# Shaping a minibinder against an Lpp-LpqN domain-containing protein

We start with a 71-residue minibinder that lays its third helix across the strands of an Lpp-LpqN domain-containing protein. Every structure and binding outcome here is computed rather than measured.

Target sequence: MPTEEQLAYDLLRRTDYGRVATSMRALPFLAVARHVVVEGRILLRMHRGFGYHQACVGSVVAYGADNLSTETARDGQWTVQFVGMCETFTPTTRDLELFGPTPHYVDGDLFDPVYLRIDPQLAKVHTLTRAGDGASRALTPVGGPARCYSVSPSPP

Starting design: GKKYKYTKEEIEEMKKNQKQMMKEMFGEDADLFDFDFNFNFENLTAEQVENVFLVQFVMAAYFLYALRAKR

Backbone model:
Amino acid sequence: MPTEEQLAYDLLRRTDYGRVATSMRALPFLAVARHVVVEGRILLRMHRGFGYHQACVGSVVAYGADNLSTETARDGQWTVQFVGMCETFTPTTRDLELFGPTPHYVDGDLFDPVYLRIDPQLAKVHTLTRAGDGASRALTPVGGPARCYSVSPSPP
Amino acid sequence: GKKYKYTKEEIEEMKKNQKQMMKEMFGEDADLFDFDFNFNFENLTAEQVENVFLVQFVMAAYFLYALRAKR
Repeated sequence: MPTEEQLAYDLLRRTDYGRVATSMRALPFLAVARHVVVEGRILLRMHRGFGYHQACVGSVVAYGADNLSTETARDGQWTVQFVGMCETFTPTTRDLELFGPTPHYVDGDLFDPVYLRIDPQLAKVHTLTRAGDGASRALTPVGGPARCYSVSPSPP
Repeated sequence: GKKYKYTKEEIEEMKKNQKQMMKEMFGEDADLFDFDFNFNFENLTAEQVENVFLVQFVMAAYFLYALRAKR
């Protein structure tokens, strides 16, 4: 039976982009990142020009992904969240291959990658059900809340 | 630094307060998210502990608003 942590990583691997929650001088914000999962770590790629990475480095962050925008997965929707320390790192050639190509431009500027890693200490999976059916009403409740049922491919 | 560490008792109170705040803000929908978490706070400064609670709250609130916008 998979742990919640193993399920969280499995779900995260199904997505290419997520959101980093962090704070800067007590002001919270979310930033989008491209992610890959390597050996129990979450590797992120962001555009350096936005400067959001500066709020993440040396901080505890939350990283989240979901399938909430997927029309076909409304009965099997899930979220995942990871919490841990965030640091910069130098990606290996293998890491770069996993990230895949970068966009050429972001907001008219050349894309300038910066790479971060999160070493999660907490991983949480939530299977979302409608209000009024409070528990265990997942789309396919095999193993209860430890498993999220998802069939959605990434939409273009 | 070490002068600004929270005790275990203070951290448990912070968990309780966050759970109550989520229920006050989101009502029954807050029950969709489990805020009872098992995080190792031993080597964290007070600022880092506060960050754990803040970033979890922000992410959970984002998911709850995204869910409500969907339906």

Along that helix, binder Val55, Val58, Met59 and Phe63 cover a surface rich in small side chains, including target Ala21, Ala62, Gly64 and Ala65. The preceding binder loop follows the target from Gln121 to Leu128, offering Phe33, Phe37 and Phe39, plus a salt bridge from Asp34 to target Lys124. Each variant is built on, and compared with, the best so far, which we call the working design.

## F39N, V52Y and M59S

The first variant combines F39N, V52Y and M59S, and the predicted effect is strongly negative. Originally, binder Phe39 touches target Val83, Gln121 and Leu122, binder Val52 meets target Val60, and binder Met59 spans target Ala62 to Gly64 and Gln81. The variant cannot be docked reliably, so we have no new contacts to read. Losing two large hydrophobic side chains may be costly, but the changes cannot be separated.

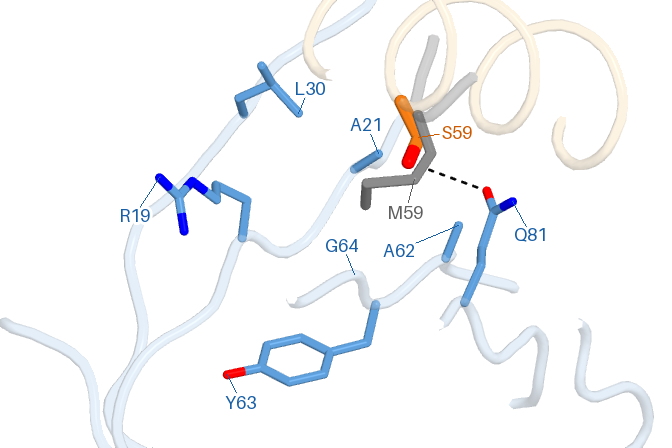
M59S near target Ala62, Gly64 and Gln81, with the old side chain gray, the new one orange and target residues blue. Dashes in these pictures mark polar contacts in a single prediction; the text follows the consensus of the predictions, so the two can differ.

## F63H

F63H has a negative predicted effect. In helix 3, the phenylalanine covers target Gly64, Ala65, Asp66 and Thr79, while histidine keeps only the last two. A smaller, more polar ring probably makes a poorer lid for this flat patch. The starting design stays.

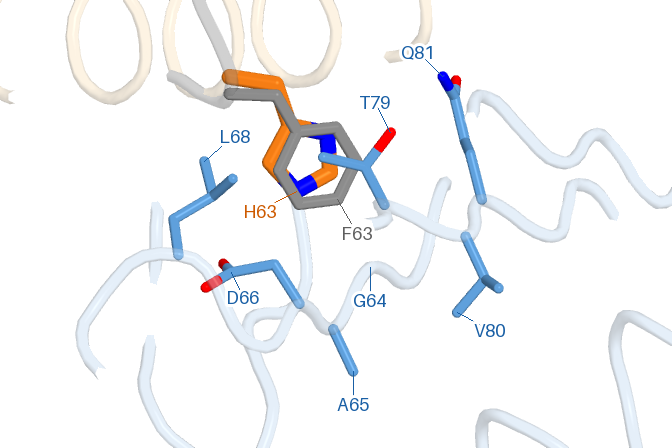
F63H beside target Gly64, Ala65, Asp66 and Thr79.

## Q56Y and A66Q

With Q56Y and A66Q together, the predicted effect is positive. Binder position 56 trades contact with target Val83 for Gln81 and Leu122. Farther along the helix, alanine only grazes target Leu68, whereas glutamine rests against it and hydrogen-bonds to target Asp66.

The pose shifts too, and binder Asp34 gains a backbone hydrogen bond to target His126. Longer reach at either position could explain the gain. Both changes enter the working design.

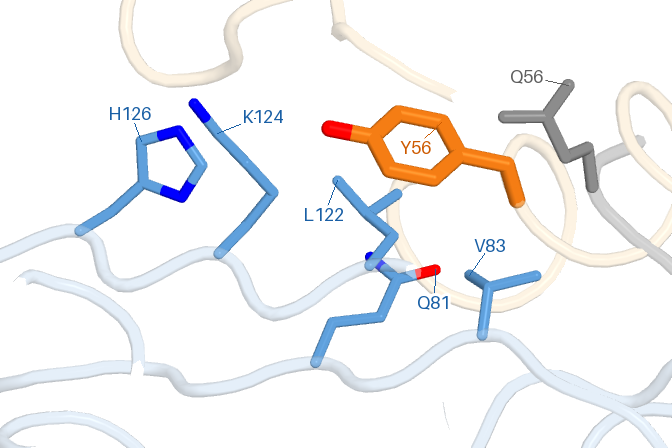
Q56Y among target Gln81, Val83 and Leu122.

## N51H

For N51H alone, the predicted effect is positive. Early in helix 3, asparagine hydrogen-bonds to target Ser23 and the backbone of Val60. Histidine keeps the backbone bond, switches to target Ser59 and leans against Val60. The likely advantage is a ring that adds contact surface while still satisfying polar partners. We carry His51 forward.

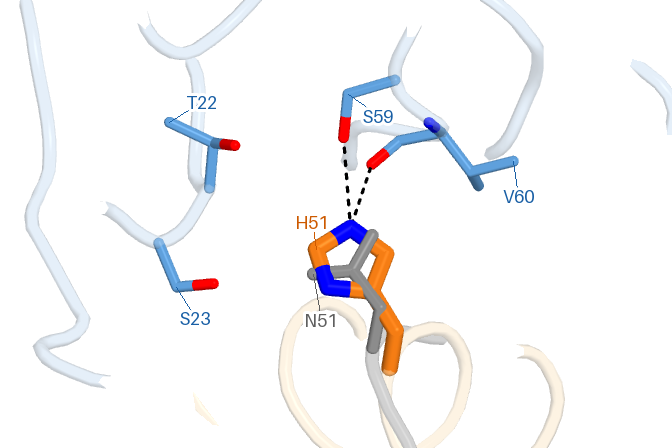
N51H with target Ser23, Ser59 and Val60.

## Y56F and K70E

Next come Y56F and K70E, whose joint predicted effect is negative. Without its hydroxyl, the ring at binder position 56 leaves target Gln81 and Leu122 for Val83. Glutamate at 70 touches target Leu68 and Ser69 but lacks lysine's hydrogen bond to the Leu68 backbone. The binder loop also loses contacts with target His126 and Leu122. Either change could be responsible, and neither is kept.

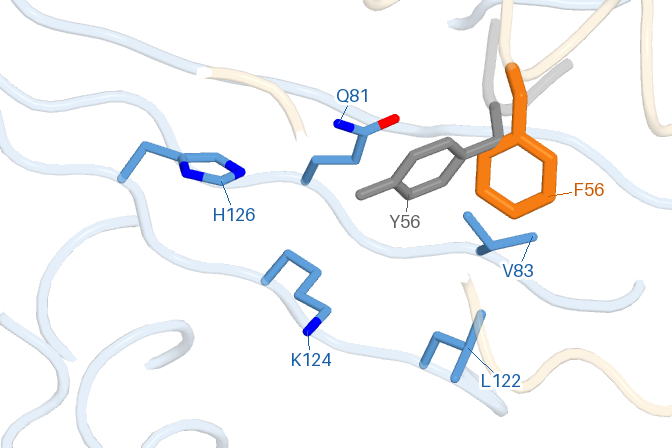
Y56F near target Gln81, Val83 and Leu122.

## Y65L

The predicted effect of Y65L is neutral. Neither tyrosine nor leucine at this helix position makes a lasting contact with the target, which probably explains the indifference. The working design is unchanged.

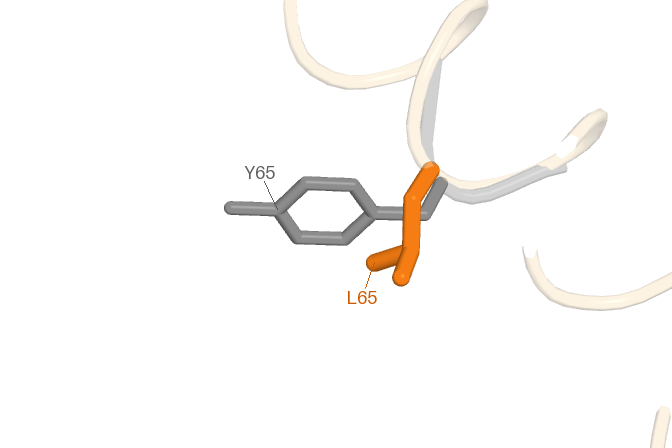
Y65L, with no target residue near enough to draw.

## V55M

V55M leaves predicted binding essentially unchanged. Valine sits against target Ala21, Thr22, Val61 and Ala62, and methionine keeps all but Ala62. This part of the helix seems to tolerate a longer hydrophobic side chain without profiting from it, so valine stays.

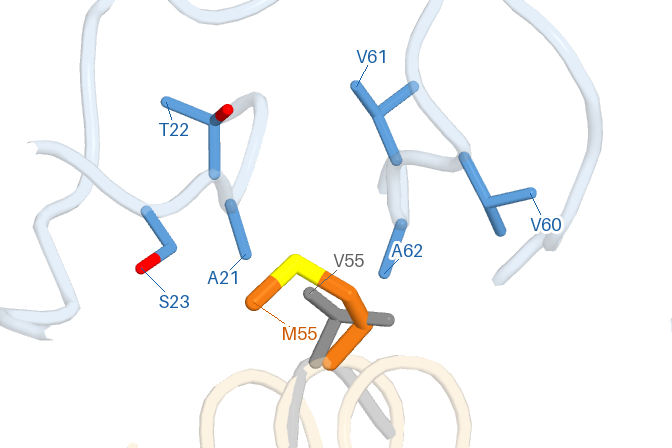
V55M near target Ala21, Thr22, Val61 and Ala62, with the old binder overlaid on the new pose.

## N40M

When we turn to N40M, the predicted effect is negative. The backbone of binder Asn40 hydrogen-bonds to target Gln121, but methionine makes no stable contact. Binder Asp34 also loses its links to target Lys124 and His126.

How can a side chain affect a backbone bond? Asparagine readily adopts turn conformations, so it may help shape the whole loop. We keep it.

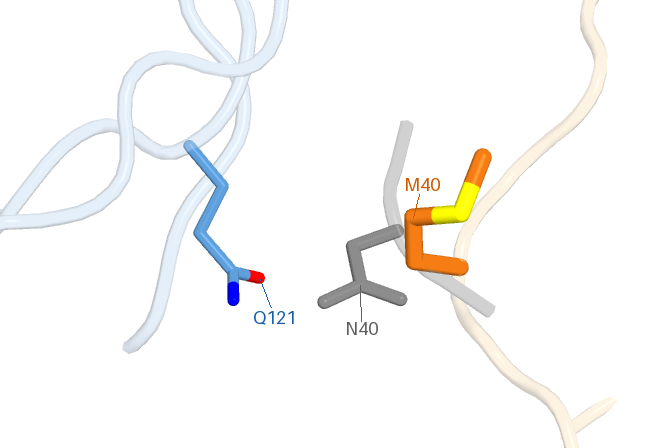
N40M next to target Gln121.

## H51K and F63H

Pairing H51K with F63H gives a negative predicted effect. Lysine still reaches target Ser59 and Val60 but loses the bond to the Val60 backbone. Binder His63 hydrogen-bonds to target Asp66 and Gln81, while giving up Gly64, Ala65 and Val80.

F63H was already unfavorable alone in the starting design, so we cannot say what lysine costs. Both changes are dropped.

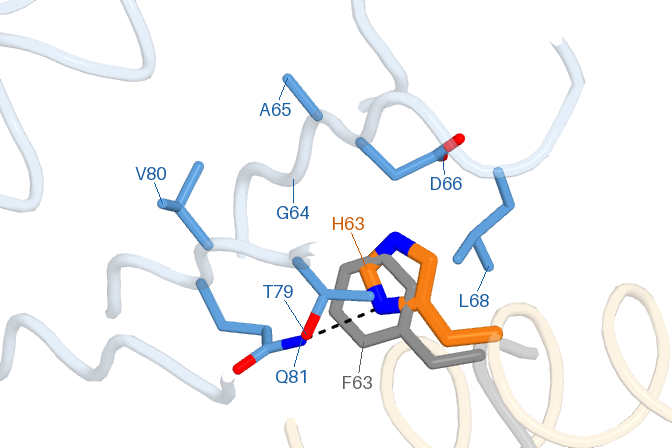
F63H with target Gly64, Ala65, Asp66 and Gln81.

## L32F, Y56I and Y62Q

The predicted effect of L32F, Y56I and Y62Q is strongly negative. Binder position 32, in helix 2, exchanges contact with target Leu128 for a backbone bond to His126. Isoleucine at 56 retreats from target Gln81 and Leu122 to Val83, while glutamine at 62 still touches target Arg19 and Leu30, as tyrosine does.

Binder Asp34 again loses target His126. Both replacements of Tyr56 show this pattern, suggesting that it helps set the pose, though neither is tested alone. The working design stands.

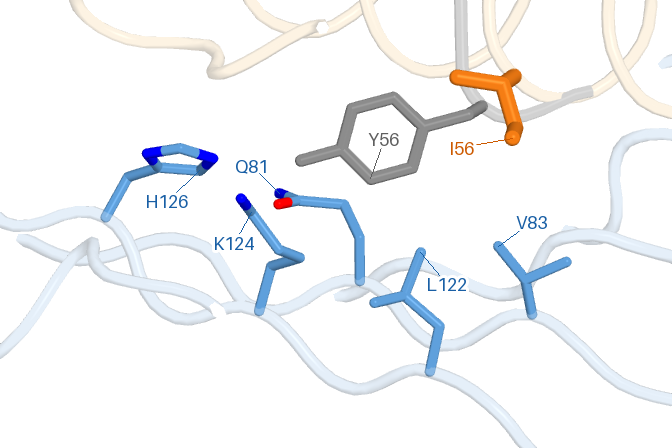
Y56I beside target Gln81, Val83 and Leu122.

## F63K

F63K by itself has a large negative predicted effect. Lysine keeps contact with target Thr79 and hydrogen-bonds to Gln81 and the Val80 backbone, but it abandons target Gly64, Ala65 and Asp66. As with histidine, polar bonds apparently cannot replace a broad nonpolar face, and partly burying a charge may add to the cost. Phenylalanine remains.

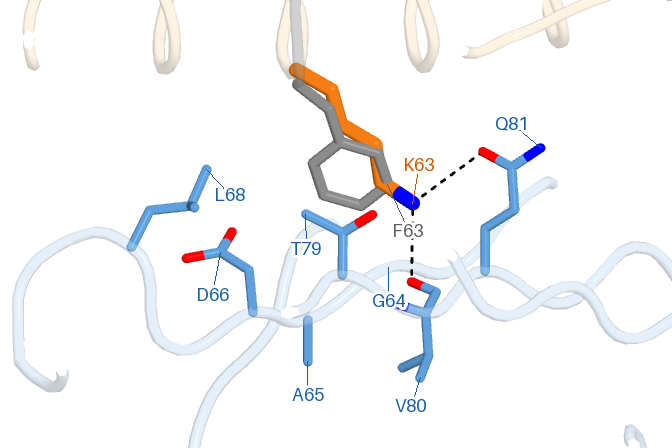
F63K among target Gly64, Ala65, Thr79, Val80 and Gln81.

## Y65L, L67Y and K70S

Combining Y65L, L67Y and K70S produces a positive predicted effect. Binder position 65 still has no steady partner. At 67, leucine touches target Leu68 and Leu128; tyrosine leaves Leu68, keeps Leu128 and reaches Gln77 and Arg130. Serine at 70 hydrogen-bonds to target Gln77, replacing lysine's bond to the Leu68 backbone. Binder Gln66, meanwhile, loses its bond to target Asp66.

Since Y65L was neutral alone, the gain probably comes from one or both of the others engaging these target loops. All three join the working design.

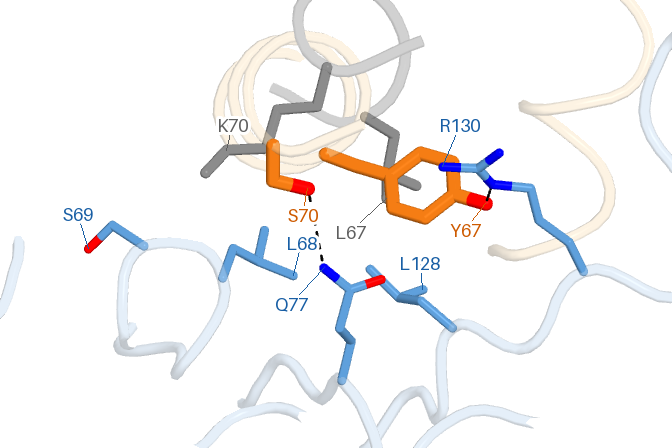
L67Y and K70S with target Leu68, Gln77, Leu128 and Arg130.

## F37N and S70Y

For F37N with S70Y, the predicted effect is negative. The loop phenylalanine rests on target Leu122, which asparagine only brushes. Tyrosine at 70 lies against target Leu68 and Ser69, and both binder positions 67 and 70 lose target Gln77. Either the lost hydrophobic contact or the rearranged helix end could matter, and we keep neither change.

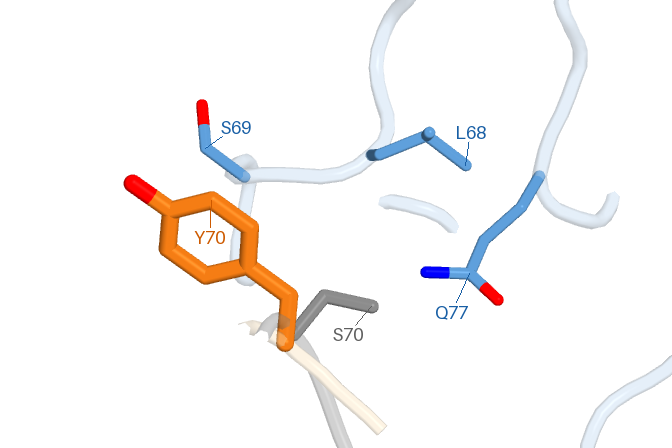
S70Y near target Leu68, Ser69 and Gln77.

## M59D

M59D carries a strongly negative predicted effect. In the working design, this methionine stretches across target Arg19, Leu30, Ala62, Tyr63, Gly64 and Gln81. Aspartate forms a salt bridge with Arg19 and a hydrogen bond to Gln81, but loses the rest. Neighboring binder Phe63 also slips off target Gly64 and Ala65.

The salt bridge looks attractive, yet a short, charged group probably fills the middle of this interface poorly and is costly to strip of water. Methionine stays.

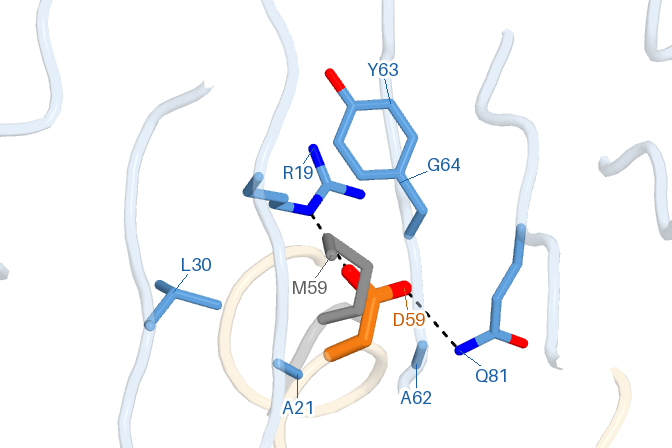
M59D with target Arg19, Leu30, Ala62 and Gln81.

## F37Y, F39M and M59Y

Taken together, F37Y, F39M and M59Y have a strongly negative predicted effect. The original loop rings meet target Leu122, Val83 and Gln121, and binder Met59 fills the center. No dependable pose emerges for the variant, so contacts cannot explain the result. A rigid tyrosine may fit poorly where methionine can bend, but the loop changes could equally be responsible. None is retained.

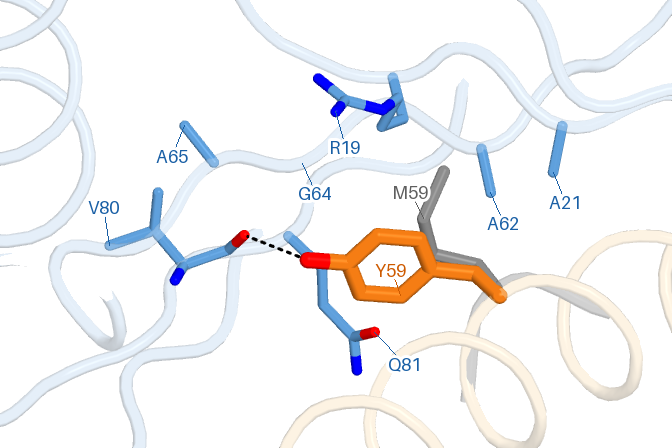
M59Y near target Arg19, Ala62, Gly64 and Gln81.

## D34E, F39M and F63Y

With D34E, F39M and F63Y, the predicted effect is strongly negative. Glutamate keeps the backbone bond to target His126 but loses the salt bridge to Lys124. Methionine at 39 retains target Val83 and exchanges Gln121 for Val60 and Leu122. Tyrosine at 63 covers most of phenylalanine's patch and hydrogen-bonds to the backbone of target Gly64 and Ala65.

Binder Phe33 and Phe37 also lose contacts, so a disturbed loop is plausible, though no single change is isolated. The working design stays as it is.

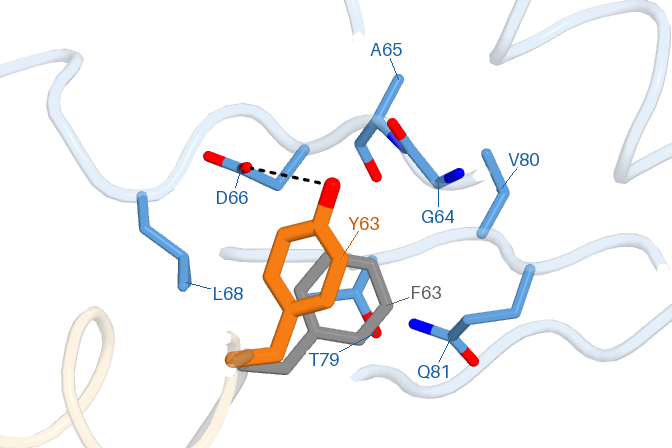
F63Y over target Gly64, Ala65, Asp66 and Thr79.

## The final design

The best design carries N51H, Q56Y, Y65L, A66Q, L67Y and K70S. Its predicted binding is far better than that of the start, and its interface is modelled with confidence.

Final sequence: GKKYKYTKEEIEEMKKNQKQMMKEMFGEDADLFDFDFNFNFENLTAEQVEHVFLVYFVMAAYFLLQYRASR

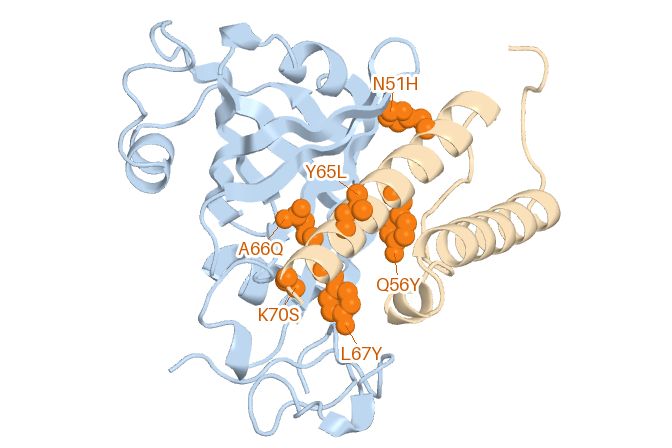
The final complex, with the target pale blue, the binder pale orange and side chains that differ from the start as orange spheres.

## What this target wants

At the center, the predictions favor nonpolar coverage: a flexible methionine at binder position 59 and phenylalanine at 63, over target Ala62 to Ala65. Valine suffices at 55, and position 65 appears to matter little.

Around that center, they favor side chains that combine surface contact with polar character. Binder His51 has the clearest support, beside target Ser59 and Val60. Tyr56 with Gln66, and Tyr67 with Ser70, are supported only in combination, reaching target Gln81, Leu122, Leu68, Gln77 and Arg130.

In the binder loop, the predictions favor keeping Asn40 and, less certainly, Asp34 opposite target Lys124 and the phenylalanines at 37 and 39. Above all, they argue against trading nonpolar coverage at binder positions 59 and 63 for charged or strongly polar groups, even when those bring a new hydrogen bond or salt bridge.